Student: The target is a DUF2218 domain-containing protein from Roseobacteraceae.

Its sequence: MQLHSTFSTQRGGRYLSALCHHFGRKVEAWCDADTGWVTFPFGRCDLKQDVSGLRLVISATSQADLDRVVQVVTSHLERFAFLEHPELEWNHPAETSPSAMSEPTPHH

The starting nanobody: QVKLQESGGGLVQPGGSLRLSCASSVPISSFFEIGWYRQAPGKQRELVAGIVDNEIIVYADSVKGRFTISRDDAKNTVFLQMNSLTTEDTAVYYCNALEADYETEENYWGQGTQVTVSS

Predicted starting complex, target first:
């Protein structure tokens, strides 16, 4: 199960680094200048930044855990970006139509 | 148990300076956020300055350029240097610290210190 969010900002690299370093004190996390990830006991957050902003992808195996990742990541990003007043919307990866969707090739 | 103790408030003339201190019973680095809020009579409490994740410094627009937040980790103390004070800076100033991670969120407040800017 996944949700996506994008935060438009000129400070995407700063927030990427802040999130990864902050959570990395207690859980496995990693980042470079443009990408990063955090692995919680209940899910995962992948991050990417560019000139337009910060993209977040969260994943978990249950709705309850997905909601927990949303809560933790959103609350911390809101604090890091306090003066920009972020308004995160979490969306599914794509609008789904059974007749319009191609089956992806499985990966292991 | 986390305790925050403010000091350094008082009466000062417009244009003057004060330095507030917030002593913490635990290391400053253990907080996700630490900083200063203020509340004037009849107004809502507002952020003045803060340090987020030991690295990111934020200021309210009304104090930017006049106030400076700093820290002394050896003394577990956060400071607010307030310069070019005006009567609109009159308020009770509170130290606030937030412990937050993926499991817990705990907010701590000091008792406050009065700052009065008056002719």
């Amino acid at each position: 199960m996944q949700l996506h969010s994008t935060f438009s900002t000129q400070r995407g690299g700063r927030y990427l680094s802040a999130l990864c370093h902050h959570f990395g004190r207690k859980v496995e996390a990693w980042c470079d200048a443009d990408t990063g990830w955090v692995t919680f006991p209940f899910g995962r957050c992948d991050l990417k930044q560019d000139v337009s902003g910060l993209r977040l992808v969260i994943s978990a195996t249950s709705q309850a855990d997905l909601d927990r990742v949303v809560q933790v990541v959103t609350s911390h990003l809101e604090r890091f970006a306090f003066l920009e007043h972020p308004e995160l919307e979490w969306n599914h990866p794509a609008e789904t139509s059974p007749s319009a969707m191609s089956e992806p090739t499985p990966h292991h | 148990q986390v305790k925050l103790q403010e000091s350094g408030g008082g009466l000062v003339q417009p244009g003057g300076s004060l330095r507030l201190s917030c002593a913490s019973s635990v290391p400053i680095s253990s907080f996700f956020e630490i900083g200063w809020y203020r509340q004037a009579p009849g107004k809502q409490r507002e952020l003045v300055a803060g340090i987020v994740d030991n690295e990111i410094i934020v200021y309210a627009d009304s104090v930017k350029g006049r106030f400076t937040i700093s820290r002394d980790d050896a003394k577990n103390t956060v400071f607010l240097q307030m310069n070019s004070l005006t009567t609109e800076d009159t308020a009770v100033y509170y130290c606030n610290a937030l412990e937050a991670d993926y499991e817990t969120e705990e907010n701590y407040w000091g008792q406050g210190t009065q700052v009065t800017v008056s002719s």

All structures and binding outcomes here come from computed models of the complex, not from measurements.

Numbering each chain sequentially, the first step is E103D in the binder's CDR3. What happens?

Tutor: Predicted affinity increases greatly. E103 only grazes target R68, whereas D103 forms a salt bridge with target K26, replacing the one from binder D101. The charge is unchanged, so the shorter side chain probably places it better. E103D enters the baseline.

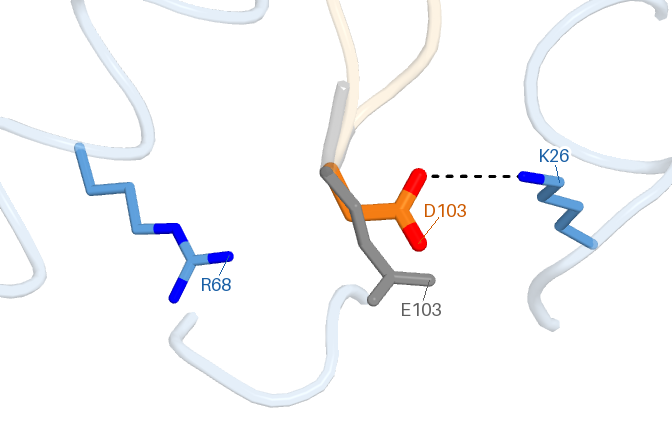
E103D with target K26 and R68, showing the old side chain in gray, the new in orange and target residues in blue. Here and below, any dashes link polar atoms that lie close in one sampled model; some don't hold up in repeat predictions, and the text doesn't count them.

Student: What about V58I/A100S, in CDR2 and CDR3?

Tutor: The calculation favors the pair, and both are kept. The larger I58 retains contact with target L83 and also reaches F82. S100 preserves a backbone hydrogen bond to target H22 and adds a hydrogen bond to H76. Either mutation could be responsible.

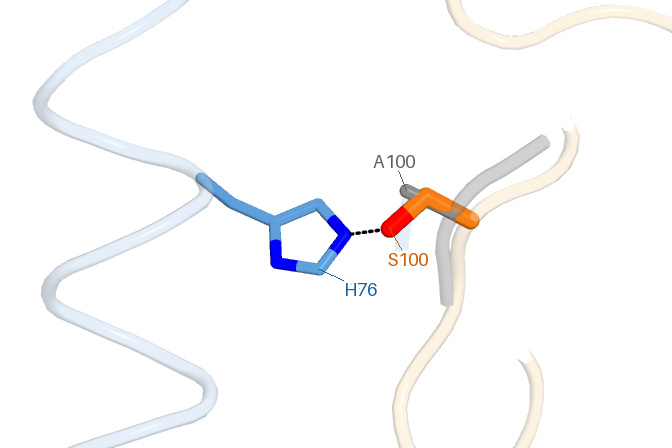
A100S beside target H76.

Student: And S100N/Y102I, both in CDR3?

Tutor: This is predicted to diminish binding sharply. N100 hydrogen-bonds to target S75 and H76 but loses H22. I102 still meets target V27, F40 and F42, without tyrosine's reach to K26 and P41. Binder D103 also loses its salt bridge, and new contacts from binder D53 to target H22 and R25 apparently cannot compensate. The baseline stands.

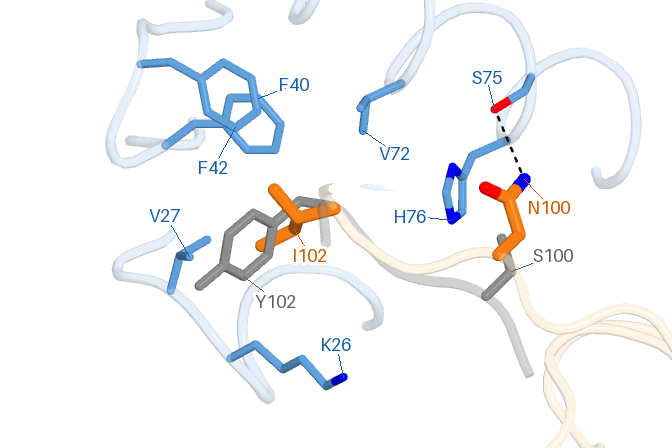
S100N/Y102I among target K26, V27, F40, F42, S75 and H76.

Student: What does Y59G do in CDR2?

Tutor: Predicted affinity is essentially unchanged, so the baseline stays. Neither residue touches the target consistently. Elsewhere, binder E55 gains salt bridges to target R11 and R14, while binder I56 and I58 lose contact with target F80 and F82, respectively. These changes may cancel.

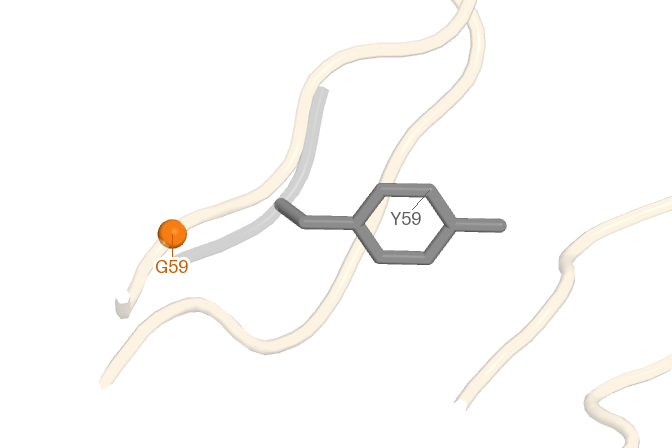
Y59G, with no target residue near enough to draw.

Student: Staying in CDR2, how does D53Y/Y59M fare?

Tutor: The calculation has no real preference, and the pair is set aside. Y53 keeps aspartate's contact with target F80, adds A18 and H22, and hydrogen-bonds to the H22 backbone. M59, like the tyrosine, has no consistent partner. The contacts don't explain why the additions bring nothing.

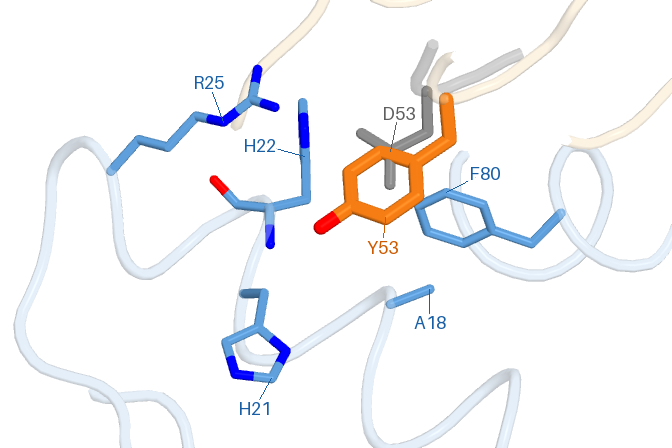
D53Y near target A18, H22 and F80.

Student: And I56F/Y59G in the same loop?

Tutor: It is predicted to boost binding, and both mutations join the baseline. Where I56 meets only target F80, the phenylalanine ring lies against R14, Y15, A18 and F80. G59 just brushes target F82 and L83. Binder framework residue Y37 gains a hydrogen bond to target R79, and binder E55 pairs with target R14. Since Y59G alone is neutral, the ring's broader coverage is the likelier cause, though the two may cooperate.

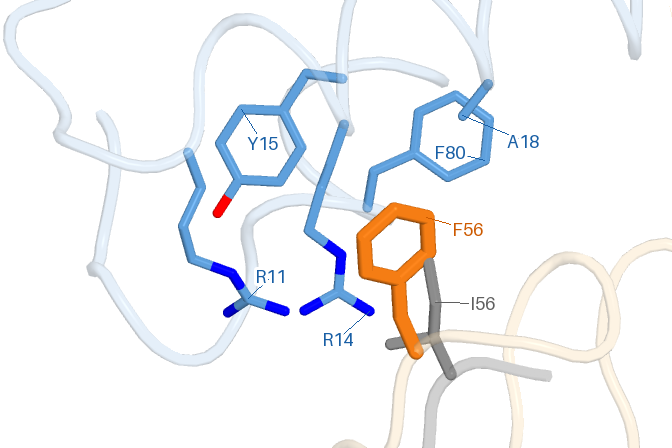
I56F with target R14, Y15, A18 and F80.

Student: What comes of F32D in CDR1?

Tutor: Predicted affinity decreases steeply, so F32 stays. Its ring rests against target H22, H76, R79 and F80. Aspartate keeps only H22 of these and forms a salt bridge with target R25. An ion pair seems a poor substitute for that aromatic packing.

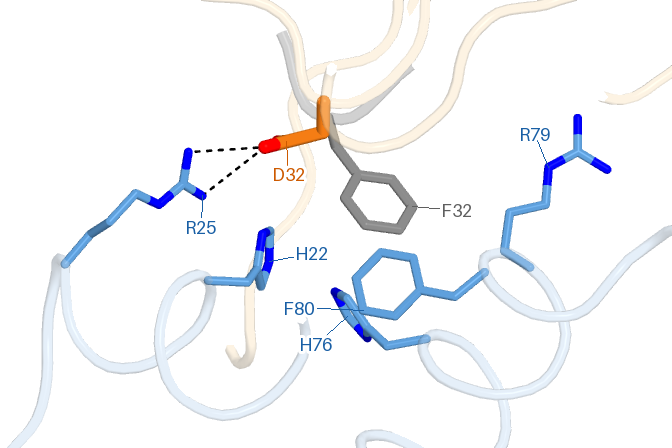
F32D with target H22, R25, H76, R79 and F80.

Student: How about F56E/S100A, in CDR2 and CDR3?

Tutor: The pair is disfavored by the calculation and dropped. E56 trades the ring's packing for salt bridges to target R11 and R14. A100 keeps the backbone bond to target H22 but has no hydroxyl to offer H76. Either loss may contribute.

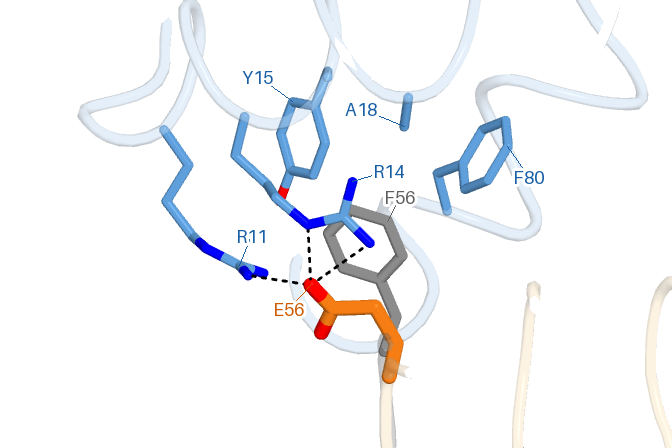
F56E with target R11, R14, Y15, A18 and F80.

Student: And F56H on its own?

Tutor: Predicted affinity decreases, and F56 remains. Histidine touches target F80 and hydrogen-bonds to R14, but gives up Y15 and A18. The links from binder Y37 to target R79 and binder E55 to target R14 also disappear. This patch appears to prefer a nonpolar ring.

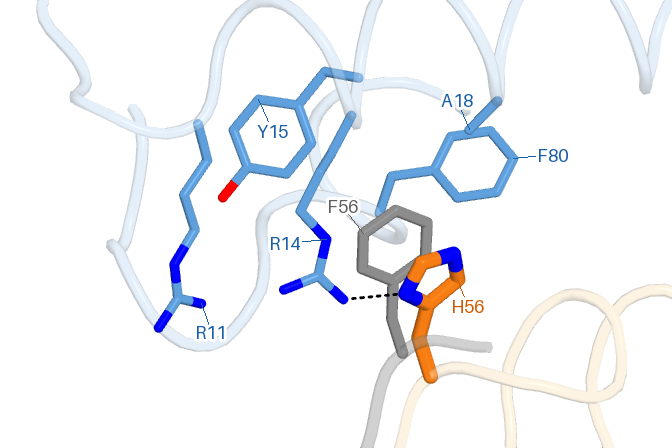
F56H with target R14, Y15, A18 and F80.

Student: What does T104D do in CDR3?

Tutor: It leaves predicted affinity about level and is not adopted. Threonine hardly reaches target K26, while aspartate forms a salt bridge with it, and binder Y102 gains contact with target F23. Binder D103 already pairs with that lysine, so another acid may be redundant.

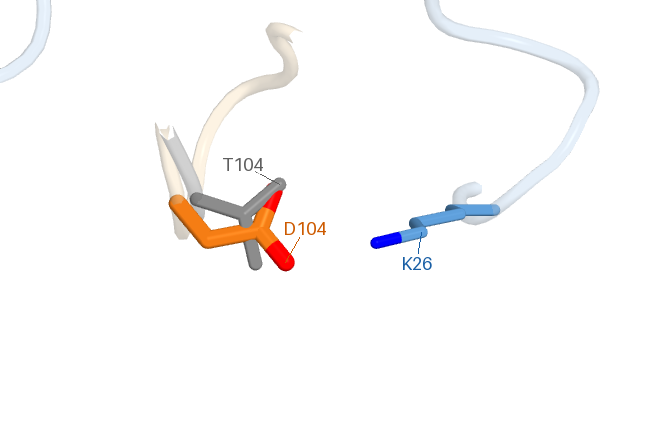
T104D beside target K26.

Student: What about F32L/D101E, in CDR1 and CDR3?

Tutor: The calculation strongly disfavors it, so neither is kept. L32 holds target H22 and F80 but loses H76 and R79, and binder Y37 loses its bond to R79. E101 touches target K26 just as D101 does. Together with F32D, this suggests the full ring matters, though an effect of D101E cannot be excluded.

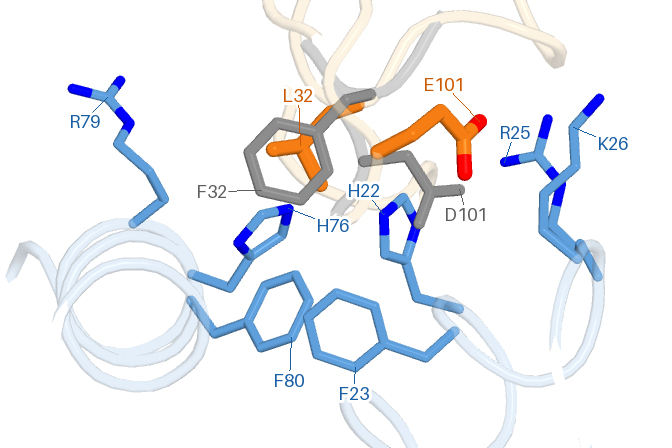
F32L/D101E with target H22, K26, H76, R79 and F80.

Student: And E55D in CDR2?

Tutor: Predicted affinity holds steady, and E55 stays. Both acids form a salt bridge with target R14, whose long, flexible side chain can presumably accommodate either length.

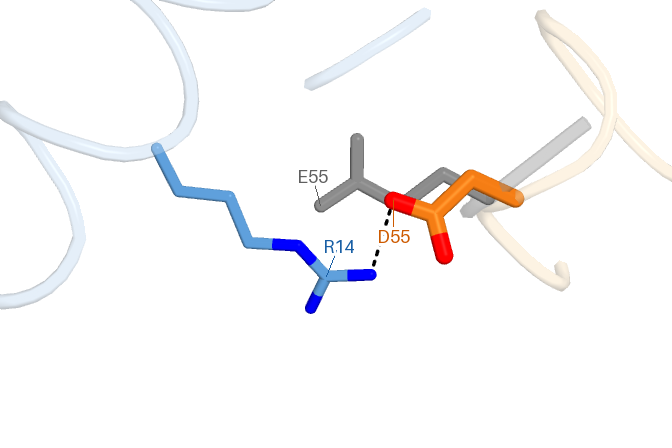
E55D beside target R14.

Student: How does E33W fare in CDR1?

Tutor: It is predicted to diminish binding greatly and is discarded. The salt bridge to target R79 vanishes, and the binder shifts position, with tryptophan against target R68. Binder D53 gains a hydrogen bond to target H22, but binder Y37 loses target R79, and binder E55 and F56 lose target R14. E33 may help hold the whole nanobody in register, although tryptophan's bulk could also force the shift.

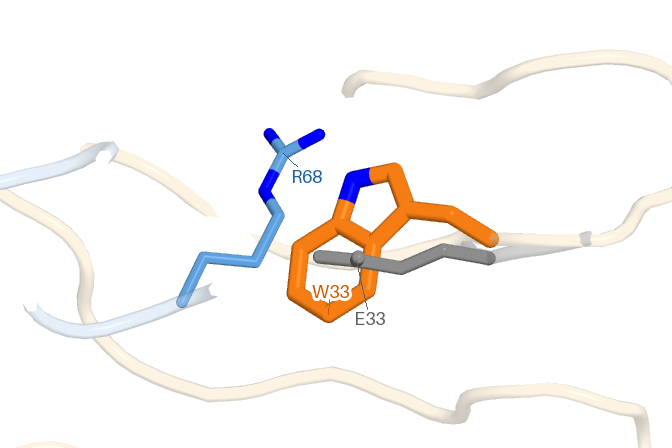
E33W near target R68, with the old binder laid onto the new pose.

Student: What happens with F56W/D101Y, in CDR2 and CDR3?

Tutor: Predicted affinity decreases, leaving the baseline in place. W56 touches the same target residues as F56. Where D101 only leans on target K26, Y101 contacts H22, F23, R25 and K26 and hydrogen-bonds to their backbone. Binder Y102 also gains target F23. These contacts don't account for the decline, and neither mutation can be singled out.

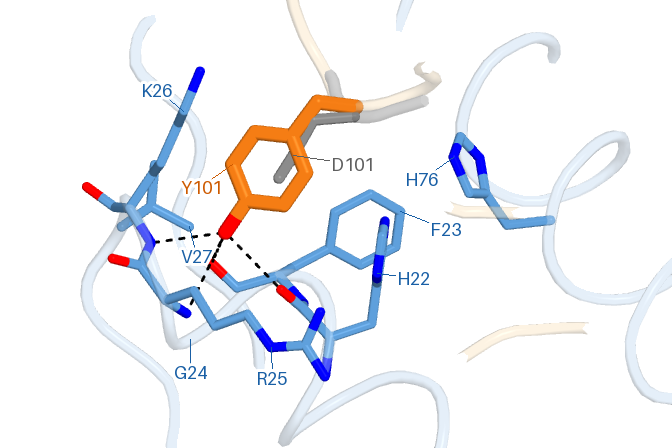
D101Y with target H22, F23, R25 and K26.

Student: And Y102F in CDR3?

Tutor: The calculation rates it about equal, so Y102 is retained. Both rings lie against target K26, V27, F40, P41 and F42, which suggests that the hydroxyl contributes little on this largely nonpolar surface.

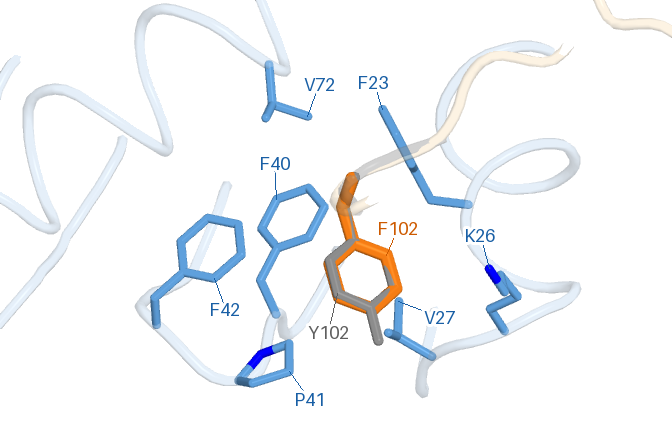
Y102F with target K26, V27, F40, P41 and F42.

Student: What does reversing a CDR2 charge with E55R do?

Tutor: Predicted affinity scarcely moves, and the baseline is unchanged. The salt bridge to target R14 gives way to contact with target A18. That bridge seems dispensable, or the new contact offsets its loss.

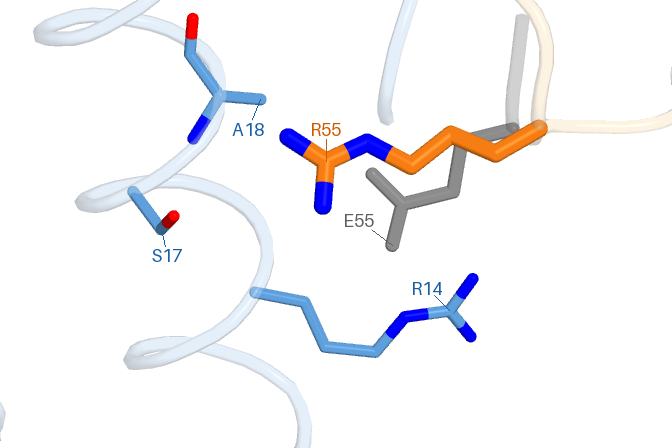
E55R with target R14, S17 and A18.

Student: How about G59A/Y102S, in CDR2 and CDR3?

Tutor: The pair is heavily disfavored by the calculation and is not kept. The binder cannot be placed reliably, so its new contacts are unknown. Removing the ring that covers target V27, F40 and F42 is a plausible cause, since G59 only skims the target, but the mutations are not separated here.

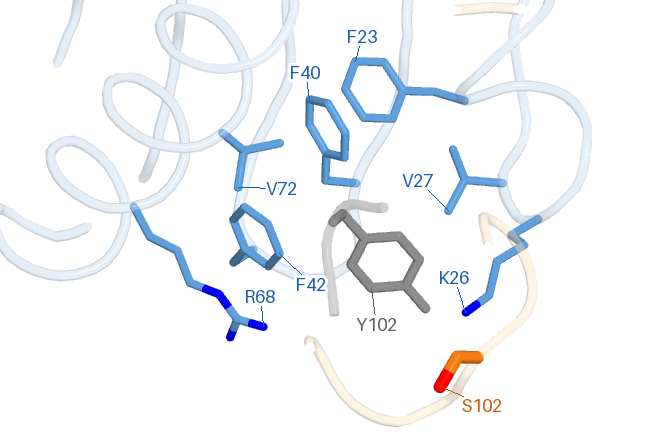
Y102S with target K26, V27, F40 and F42, the variant laid onto the earlier design's pose.

Student: And S100L in CDR3?

Tutor: Predicted binding is much the same, and S100 stays. Leucine keeps the backbone bond to target H22 and replaces the hydrogen bond to H76 with packing against it. Binder D101 and Y102 gain contact with target H22 and V72, respectively. Apparently either kind of contact with H76 will serve.

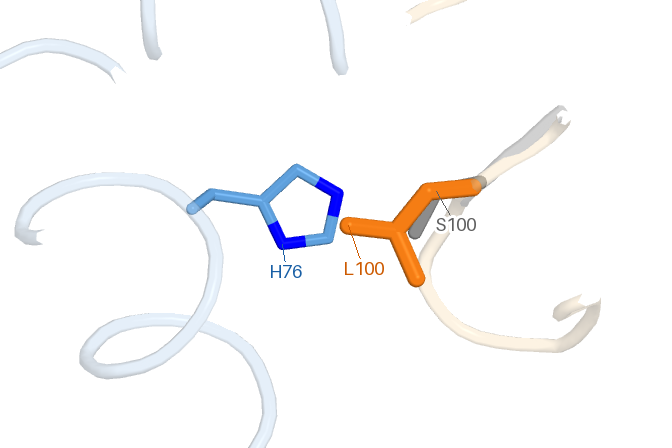
S100L beside target H76.

Student: Which design comes out best overall?

Tutor: The baseline carrying I56F/V58I/Y59G/A100S/E103D. Its predicted affinity is far above that of the starting nanobody, and its interface is modeled with confidence.

Its sequence: QVKLQESGGGLVQPGGSLRLSCASSVPISSFFEIGWYRQAPGKQRELVAGIVDNEFIIGADSVKGRFTISRDDAKNTVFLQMNSLTTEDTAVYYCNALESDYDTEENYWGQGTQVTVSS

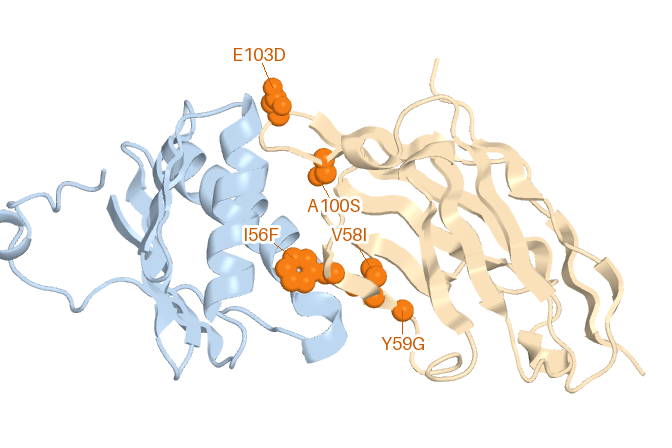
The whole final complex, with the target pale blue, the binder pale orange and side chains that differ from the start as orange spheres.

Student: So what does this target want from a binder?

Tutor: The predictions favor aromatic rings on three patches. Binder F32 covers target H22, H76, R79 and F80. Binder F56 covers target R14, Y15, A18 and F80. Tyrosine or phenylalanine at binder position 102 covers target K26, V27, F40, P41 and F42.

They also favor well-placed acids: binder E33 against target R79, supported by binder Y37, and aspartate over glutamate at binder position 103, against target K26. Binder L47 and I58 supply nonpolar contact with target F82, while serine or leucine at binder position 100 engages target H76. Binder position 55 tolerates either charge, and position 59 does without its ring.

The predictions argue against swapping the three interface rings for smaller or polar side chains, or replacing E33 with a bulky aromatic. Extra contacts alone are no guarantee of higher predicted affinity, and the variants that trade a ring's packing for salt bridges are disfavored.